# Varying an antibody Fv against a clostridial acetyltransferase

The antibody covers a patch toward the C-terminal end of the target, an acetyltransferase from Clostridia. Short strands and loops make up most of this surface, with a helix at one edge, and they mix hydrophobic side chains with histidines, basic residues and accessible backbone. All structures and binding effects here are computed, and none has been tested experimentally.

Target sequence: MVLTPPVYFDHGDRISFGKHFYANTDLTILDENYVTFGDNVFLAPHVSIYTAGHPIDKDVRNLELEYAKAVTIGDNVWIGGNVVINPGVTIGSDVVIDSGSVVVKDIPSHVVAGGNPCHVIRQITDKDKNNWHTQLKEYEDDIEK

Starting Fv: VH: QVQLQESGPGLVAPSQSLSITCTVSGFSLTSSLVNWVRQPPGKGLEWLGMILSDGDTDYNSALKSRLSISKDNSKSQVFLKMNSLHTDDTARYYCARDYMLSLDYWGQGTTVTVSS VL: DIVLTQSPASLSASVGETVTITCRASGNINNFLAWYQQKQGKSPQLLVYYANKLADGVPSRFSGSGSGTQYSLKINSLQPDDFGSYYCQHADEGITFGGGTKLEIK

The predicted pose of the binder on its target:
Amino acid sequence: MVLTPPVYFDHGDRISFGKHFYANTDLTILDENYVTFGDNVFLAPHVSIYTAGHPIDKDVRNLELEYAKAVTIGDNVWIGGNVVINPGVTIGSDVVIDSGSVVVKDIPSHVVAGGNPCHVIRQITDKDKNNWHTQLKEYEDDIEK
Amino acid sequence: QVQLQESGPGLVAPSQSLSITCTVSGFSLTSSLVNWVRQPPGKGLEWLGMILSDGDTDYNSALKSRLSISKDNSKSQVFLKMNSLHTDDTARYYCARDYMLSLDYWGQGTTVTVSS
Amino acid sequence: DIVLTQSPASLSASVGETVTITCRASGNINNFLAWYQQKQGKSPQLLVYYANKLADGVPSRFSGSGSGTQYSLKINSLQPDDFGSYYCQHADEGITFGGGTKLEIK
């Protein structure tokens, strides 16, 4: 597990990390409810994860009430920089979240998603795997020359 | 309320170009993908192409050389252009919003007849 | 590259019956399969997305199921308004539709 300072956890005792977790600088987690990460999760700089919010209704909000909903992130997830994840979101496995996204709804497995609000852009397929393995081979061949 | 509406020429001569405008409301083109689909009379659905939220496009490989999709985010409009029309391009043309890699809202469609 | 084989091509049934339409993919599509209903002269309407999730406003007598390469749409207790054409659909680099199933009143 790698956490690159600074890091802010509101409680710290409601966060579960999988194997090979990596976070770049300025990770913020408000864990009023549980935040669960699977294995091989990579966070770029300035990722914010919120499990708490306030009611939209001003009269209820002015009673200083808040709600807390868990956030779950699966395995093999890459979250881009300046991404905000809102309360109650489930992100599946094998997911890429583009930088600058605001995630307000669940994200299924095997996709690239992005935007504000964050939305599914495309599926991650075997063609993506083949393309990156081809580029890796070319890089390895170039180094050996 | 999410709505899409196609506007096209109706009748077009062979070898000419088709231009259709899809006007959307109730959602932003900067946060949604839009697809184009056509349906020849009495036949099934055929995907033509899509435009991503960032403006990148993807096309049906069989039609790619004749298709161009573009958009104007500020006008909430998506444009379909098809060159070198054949009578086989006679169809009802739809634009549809993408949600979870499915098409959750469709326009009413516009019929294009390719005839001399 | 993914081919969808939809069956049957046509189906006759009576009001009150239960019918099932199938869609077979040539490869694993990770539950990214949708079902559409199209009534004559109208635009298609989304019924089911992500294999088993009902679209807003769709009656619960419609249900989707399946995983991997095999998917089904089930319509319980057919109503007069359910007759029309049904299409399955998958998306990866582009969109692929099944050939359609025409559901007719017996």

Numbering is sequential along each chain. Antibody residues are marked VH or VL, and each variant is built on the working design, the best so far.

At the start, VH M100 and VL Y50 rest against target P108, VL F32 against target P108, V111 and Q123, and VH L101 against target V120, R122 and Q123. VH S31 and S53 hydrogen-bond to target H119, and VL N30 and A91 to target Q123. VL D1 forms a salt bridge with target K127.

## 1. VH S31N

The VH S31N variant's affinity is estimated to be close to that of the starting design. In CDR-H1, the serine uses its backbone to hydrogen-bond to target H119. Asparagine keeps that bond and adds one to the backbone of target N116. The addition brings no clear gain, perhaps because an exposed amide does about as well with water. The serine stays.

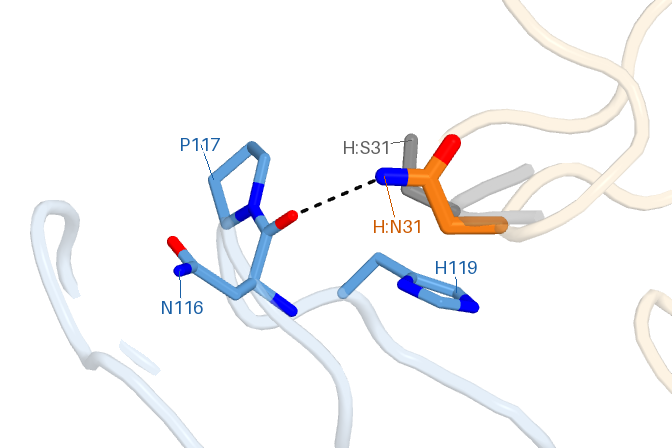
VH S31N beside target N116, P117 and H119, with the old side chain in gray, the new one in orange and target residues in blue. In every panel, a dashed line is a polar contact in that particular model; the text follows the consensus of the predictions, so the two can differ.

## 2. VH L52F, VH D98N and VL N31D

With VH L52F, VH D98N and VL N31D, the Fv is expected to bind far less tightly. VH L52 in CDR-H2 only grazes target I121, the other positions have no steady target contact, and the variant cannot be placed reliably. A bulky ring or altered charges could disturb the loops, but the contacts do not explain the loss. None is kept.

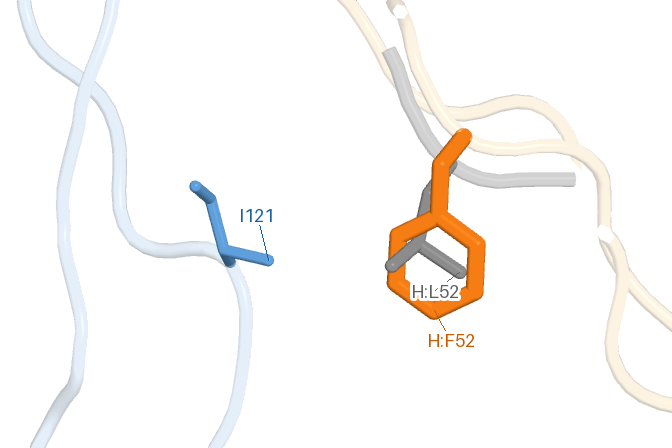
VH L52F near target I121.

## 3. VH S53D

The Fv with VH S53D is predicted to outbind the working design. Serine and aspartate both hydrogen-bond from CDR-H2 to target H119, so the difference probably lies in the quality of that bond. A carboxylate is a strong acceptor, particularly if the histidine carries some positive charge. This becomes the working design.

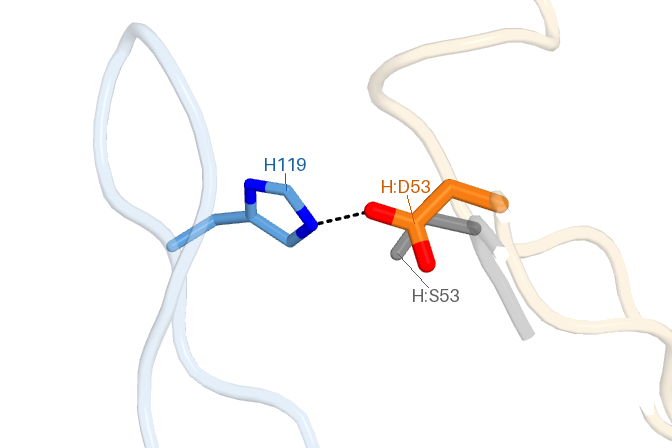
VH S53D beside target H119.

## 4. VL F32V

Introducing VL F32V sharply lowers the predicted affinity. The phenylalanine in CDR-L1 lies against target P108, V111 and Q123, whereas the valine variant has no dependable binding pose. Valine is hydrophobic too, but it is short and branched, and probably cannot span the surface that the flat ring covers. The phenylalanine stays.

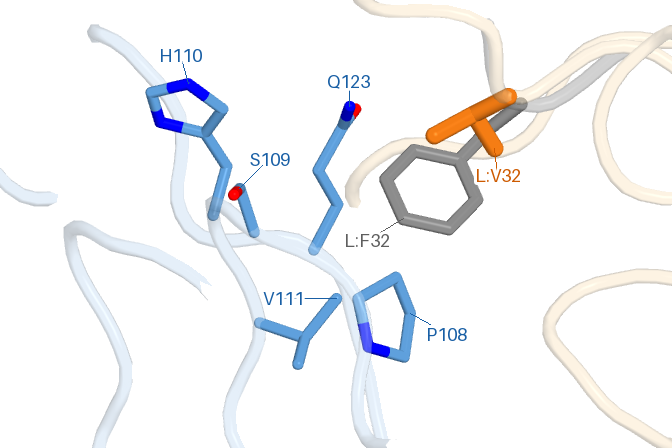
VL F32V with target P108, H110, V111 and Q123.

## 5. VH S31N and VL E93D

Predicted affinity for the variant with VH S31N and VL E93D goes up. In the working design, VH S31 now only brushes target N116 and H119, while asparagine hydrogen-bonds to the backbone of target N116 and P117. In CDR-L3, aspartate preserves the glutamate's packing and salt bridge with target K127.

VH S31N alone made little difference earlier, but that was before VH D53 was present. The asparagine may be more useful now, or the shorter acid may hold the lysine with less flexibility to lose. We cannot separate these effects, and both mutations are carried forward.

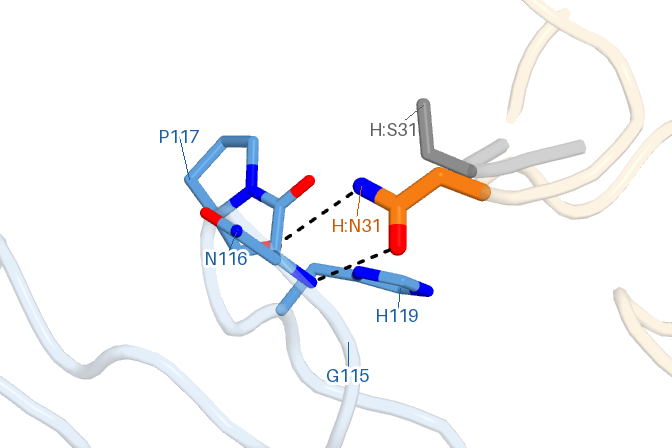
VH S31N beside target G115, N116, P117 and H119.

## 6. VH N31V, VH L101D and VL D92Y

Introduce VH N31V, VH L101D and VL D92Y, and what you get is a steep decline in predicted binding. No trustworthy pose emerges. Valine lacks the amide with which VH N31 engages the target backbone, and aspartate puts a charge where VH L101 in CDR-H3 packs against target V120, R122 and Q123. Tyrosine adds bulk where VL D92 lightly touches target Q123 and T125. Any of these could be costly, and all are dropped.

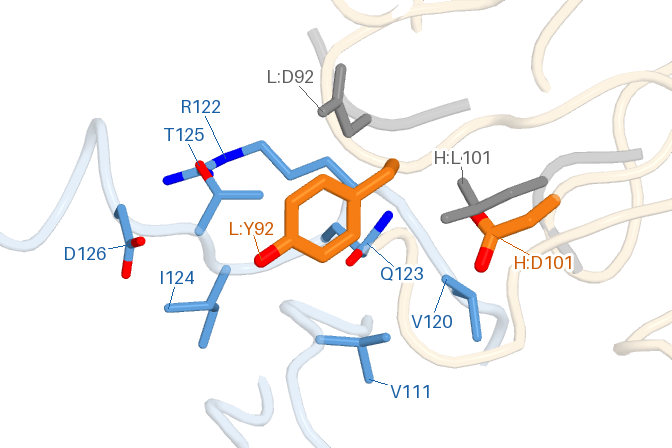
VH L101D and VL D92Y laid onto the earlier design's pose, near target V120, R122, Q123 and T125.

## 7. VH D58A

The VH D58A variant's affinity is estimated to be about that of the working design. Neither side chain makes a steady target contact from this CDR-H2 position, which suggests that the charge contributes little to binding. The working design is unchanged.

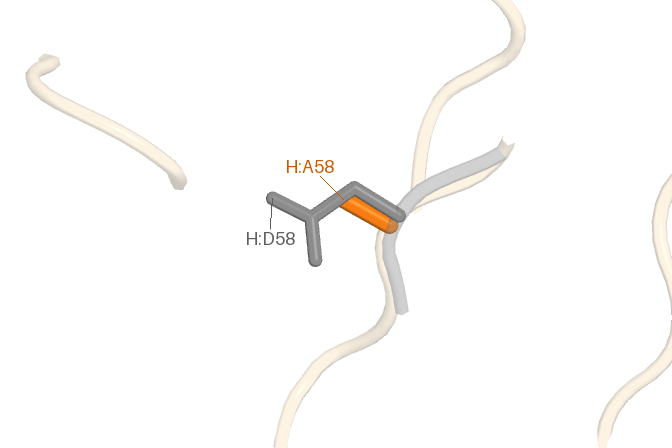
VH D58A, with no target residue close enough to be drawn.

## 8. VH L33F and VL Y50T

With VH L33F and VL Y50T, the Fv is expected to bind much more weakly. VH L33 packs against target I121 and VL Y50, in CDR-L2, against target P108, but the variant's placement is uncertain. Phenylalanine may crowd the isoleucine, while threonine gives up an aromatic face of the kind that suits proline. We cannot apportion the loss, and neither is kept.

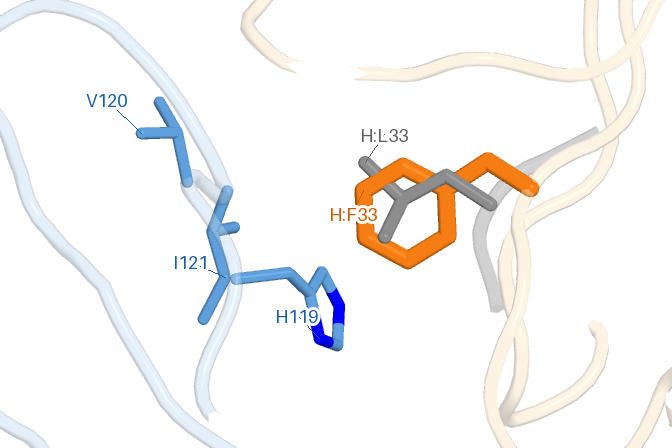
VH L33F beside target H119, V120 and I121.

## 9. VH L101W and VL A91Q

The Fv with VH L101W and VL A91Q is predicted to fall far short of the working design. The leucine fits against target V120, R122 and Q123, and the alanine's backbone hydrogen-bonds to that same glutamine. Both replacements are larger, and no convincing pose results. Crowding around target Q123 is a plausible cause. Both are discarded.

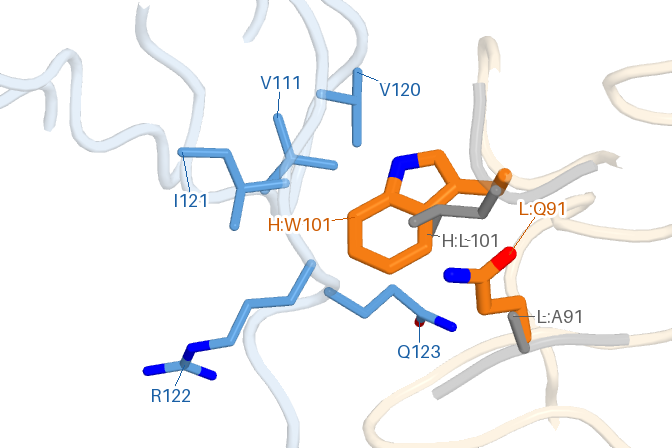
VH L101W and VL A91Q laid onto the earlier design's pose, near target V120, R122 and Q123.

## 10. VH D98T, VL N31E and VL A91G

Introducing VH D98T, VL N31E and VL A91G raises the predicted affinity. VH 98 and VL 31 have no steady target contact before or after. Glycine keeps the backbone hydrogen bond from VL 91 to target Q123, and neighboring VL D92 gains a backbone-to-backbone bond with that residue.

Losing the methyl group may let CDR-L3 settle against the target strand, although the other mutations could contribute through charge or loop shape. All three enter the working design.

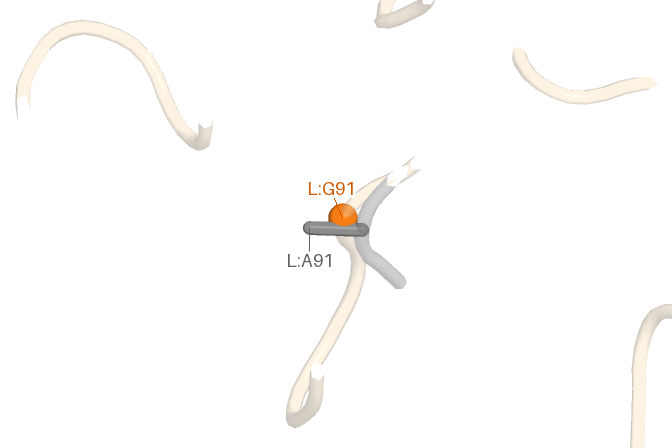
VL A91G, with no target residue close enough to be drawn.

## 11. VH S32G, VL Y50I and VL D93I

Predicted affinity for the variant with VH S32G, VL Y50I and VL D93I goes down sharply. VH 32 still just grazes target H119, and VL I50 still contacts target P108. VL I93, however, trades the salt bridge with target K127 for packing against target R122. VL D92 also loses its backbone bond to target Q123, while VL H90 gains a hydrogen bond there.

The new contacts apparently do not repay the losses, though a poorer fit on the proline or a looser CDR-H1 may also matter. None is retained.

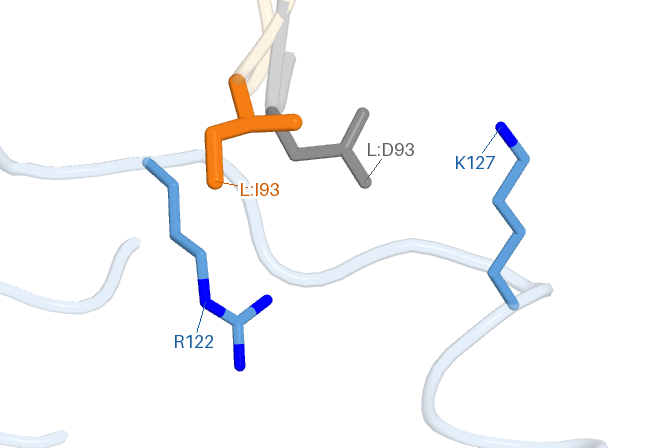
VL D93I with target R122 and K127.

## 12. VL I29T and VL N30Y

Introduce VL I29T and VL N30Y, and there is no appreciable shift in predicted binding. VL 29 remains in marginal contact with target Q123. VL N30 packs against target H110 and hydrogen-bonds to Q123, whereas tyrosine simply packs against both. VL G91 also loses its backbone bond to target Q123. The ring's broader surface may offset the lost hydrogen bonds. The working design stays as it is.

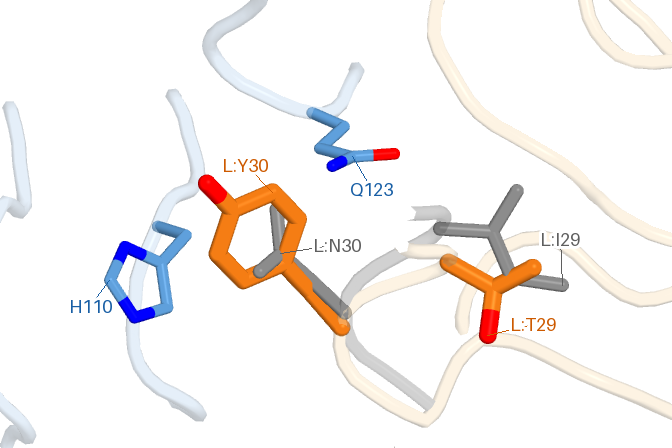
VL N30Y and VL I29T near target H110 and Q123.

## 13. VH S32K, VL I29P and VL F32L

With VH S32K, VL I29P and VL F32L, affinity is estimated to be far below that of the working design. The variant has no reliable pose. VH S32 and VL I29 only skim target H119 and Q123, respectively, but lysine brings a long cation near the histidine and proline constrains the CDR-L1 backbone. Leucine removes the ring that covers target P108, V111 and Q123, echoing the valine variant, though its own effect is not isolated. None is carried forward.

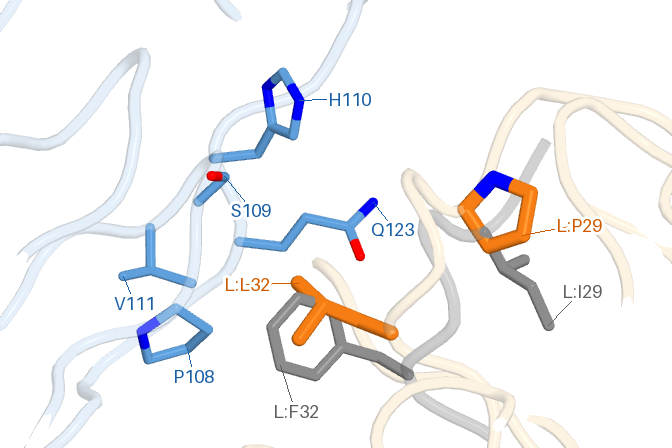
VL F32L and VL I29P with target P108, H110, V111 and Q123.

## 14. VH N31Y, VL N30E and VL F32W

With VH N31Y, VL N30E and VL F32W, the Fv is expected to bind far less tightly. Its position on the target is again uncertain. Tyrosine replaces the VH amide that bonds to the backbone of target N116 and P117, and glutamate brings a charge toward target H110 and Q123. Tryptophan is aromatic but may be too large for the phenylalanine's place. The individual costs are unknown, and the set is dropped.

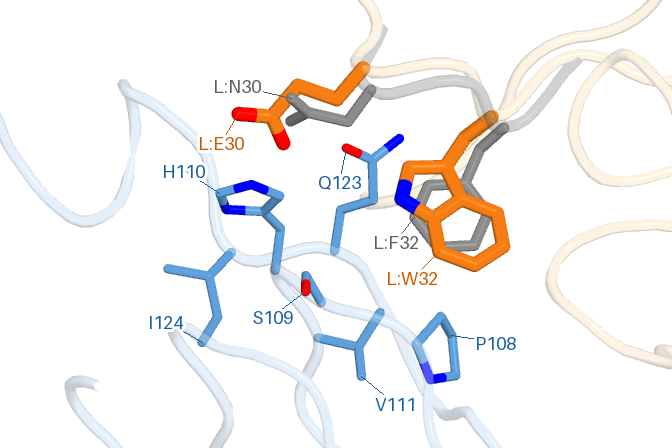
VL F32W and VL N30E laid onto the earlier design's pose, near target P108, H110, V111 and Q123.

## The final design

The best design is variant 10: VH: QVQLQESGPGLVAPSQSLSITCTVSGFSLTNSLVNWVRQPPGKGLEWLGMILDDGDTDYNSALKSRLSISKDNSKSQVFLKMNSLHTDDTARYYCARTYMLSLDYWGQGTTVTVSS VL: DIVLTQSPASLSASVGETVTITCRASGNINEFLAWYQQKQGKSPQLLVYYANKLADGVPSRFSGSGSGTQYSLKINSLQPDDFGSYYCQHGDDGITFGGGTKLEIK

It carries VH S31N, S53D and D98T with VL N31E, A91G and E93D. Its interface is modeled with confidence, and it is predicted to bind far better than the starting Fv.

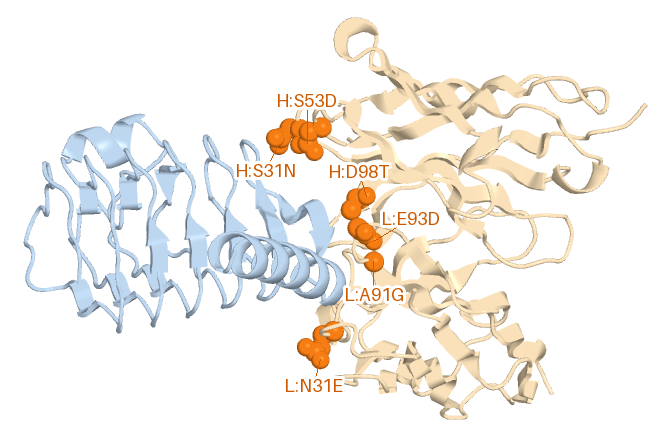
The final complex, with the target in pale blue, the Fv in pale orange and side chains that differ from the start as orange spheres.

## What this target wants

The predictions favor keeping the hydrophobic contacts at their present size. Phenylalanine at VL 32, over target P108, V111 and Q123, has the most direct support. VL Y50 and VH M100 also cover target P108, VH L33 meets target I121, and VH L101 lies along target V120, R122 and Q123. VH M100 was never varied, and VL Y50, VH L33 and VH L101 changed only alongside other mutations.

Around this packing, the models prefer short polar side chains. The clearest case is aspartate at VH 53 for target H119. Asparagine at VH 31 for the backbone of target N116 and P117, and aspartate at VL 93 for target K127, are favored together. Glycine at VL 91 accompanies backbone bonding between CDR-L3 and target Q123, while VH 58 and VL 29 and 30 show some latitude.

The predictions argue against shrinking VL F32 to valine and, more tentatively, against adding bulk or charge at VH 101, enlarging VL 91 or removing the acid that faces target K127.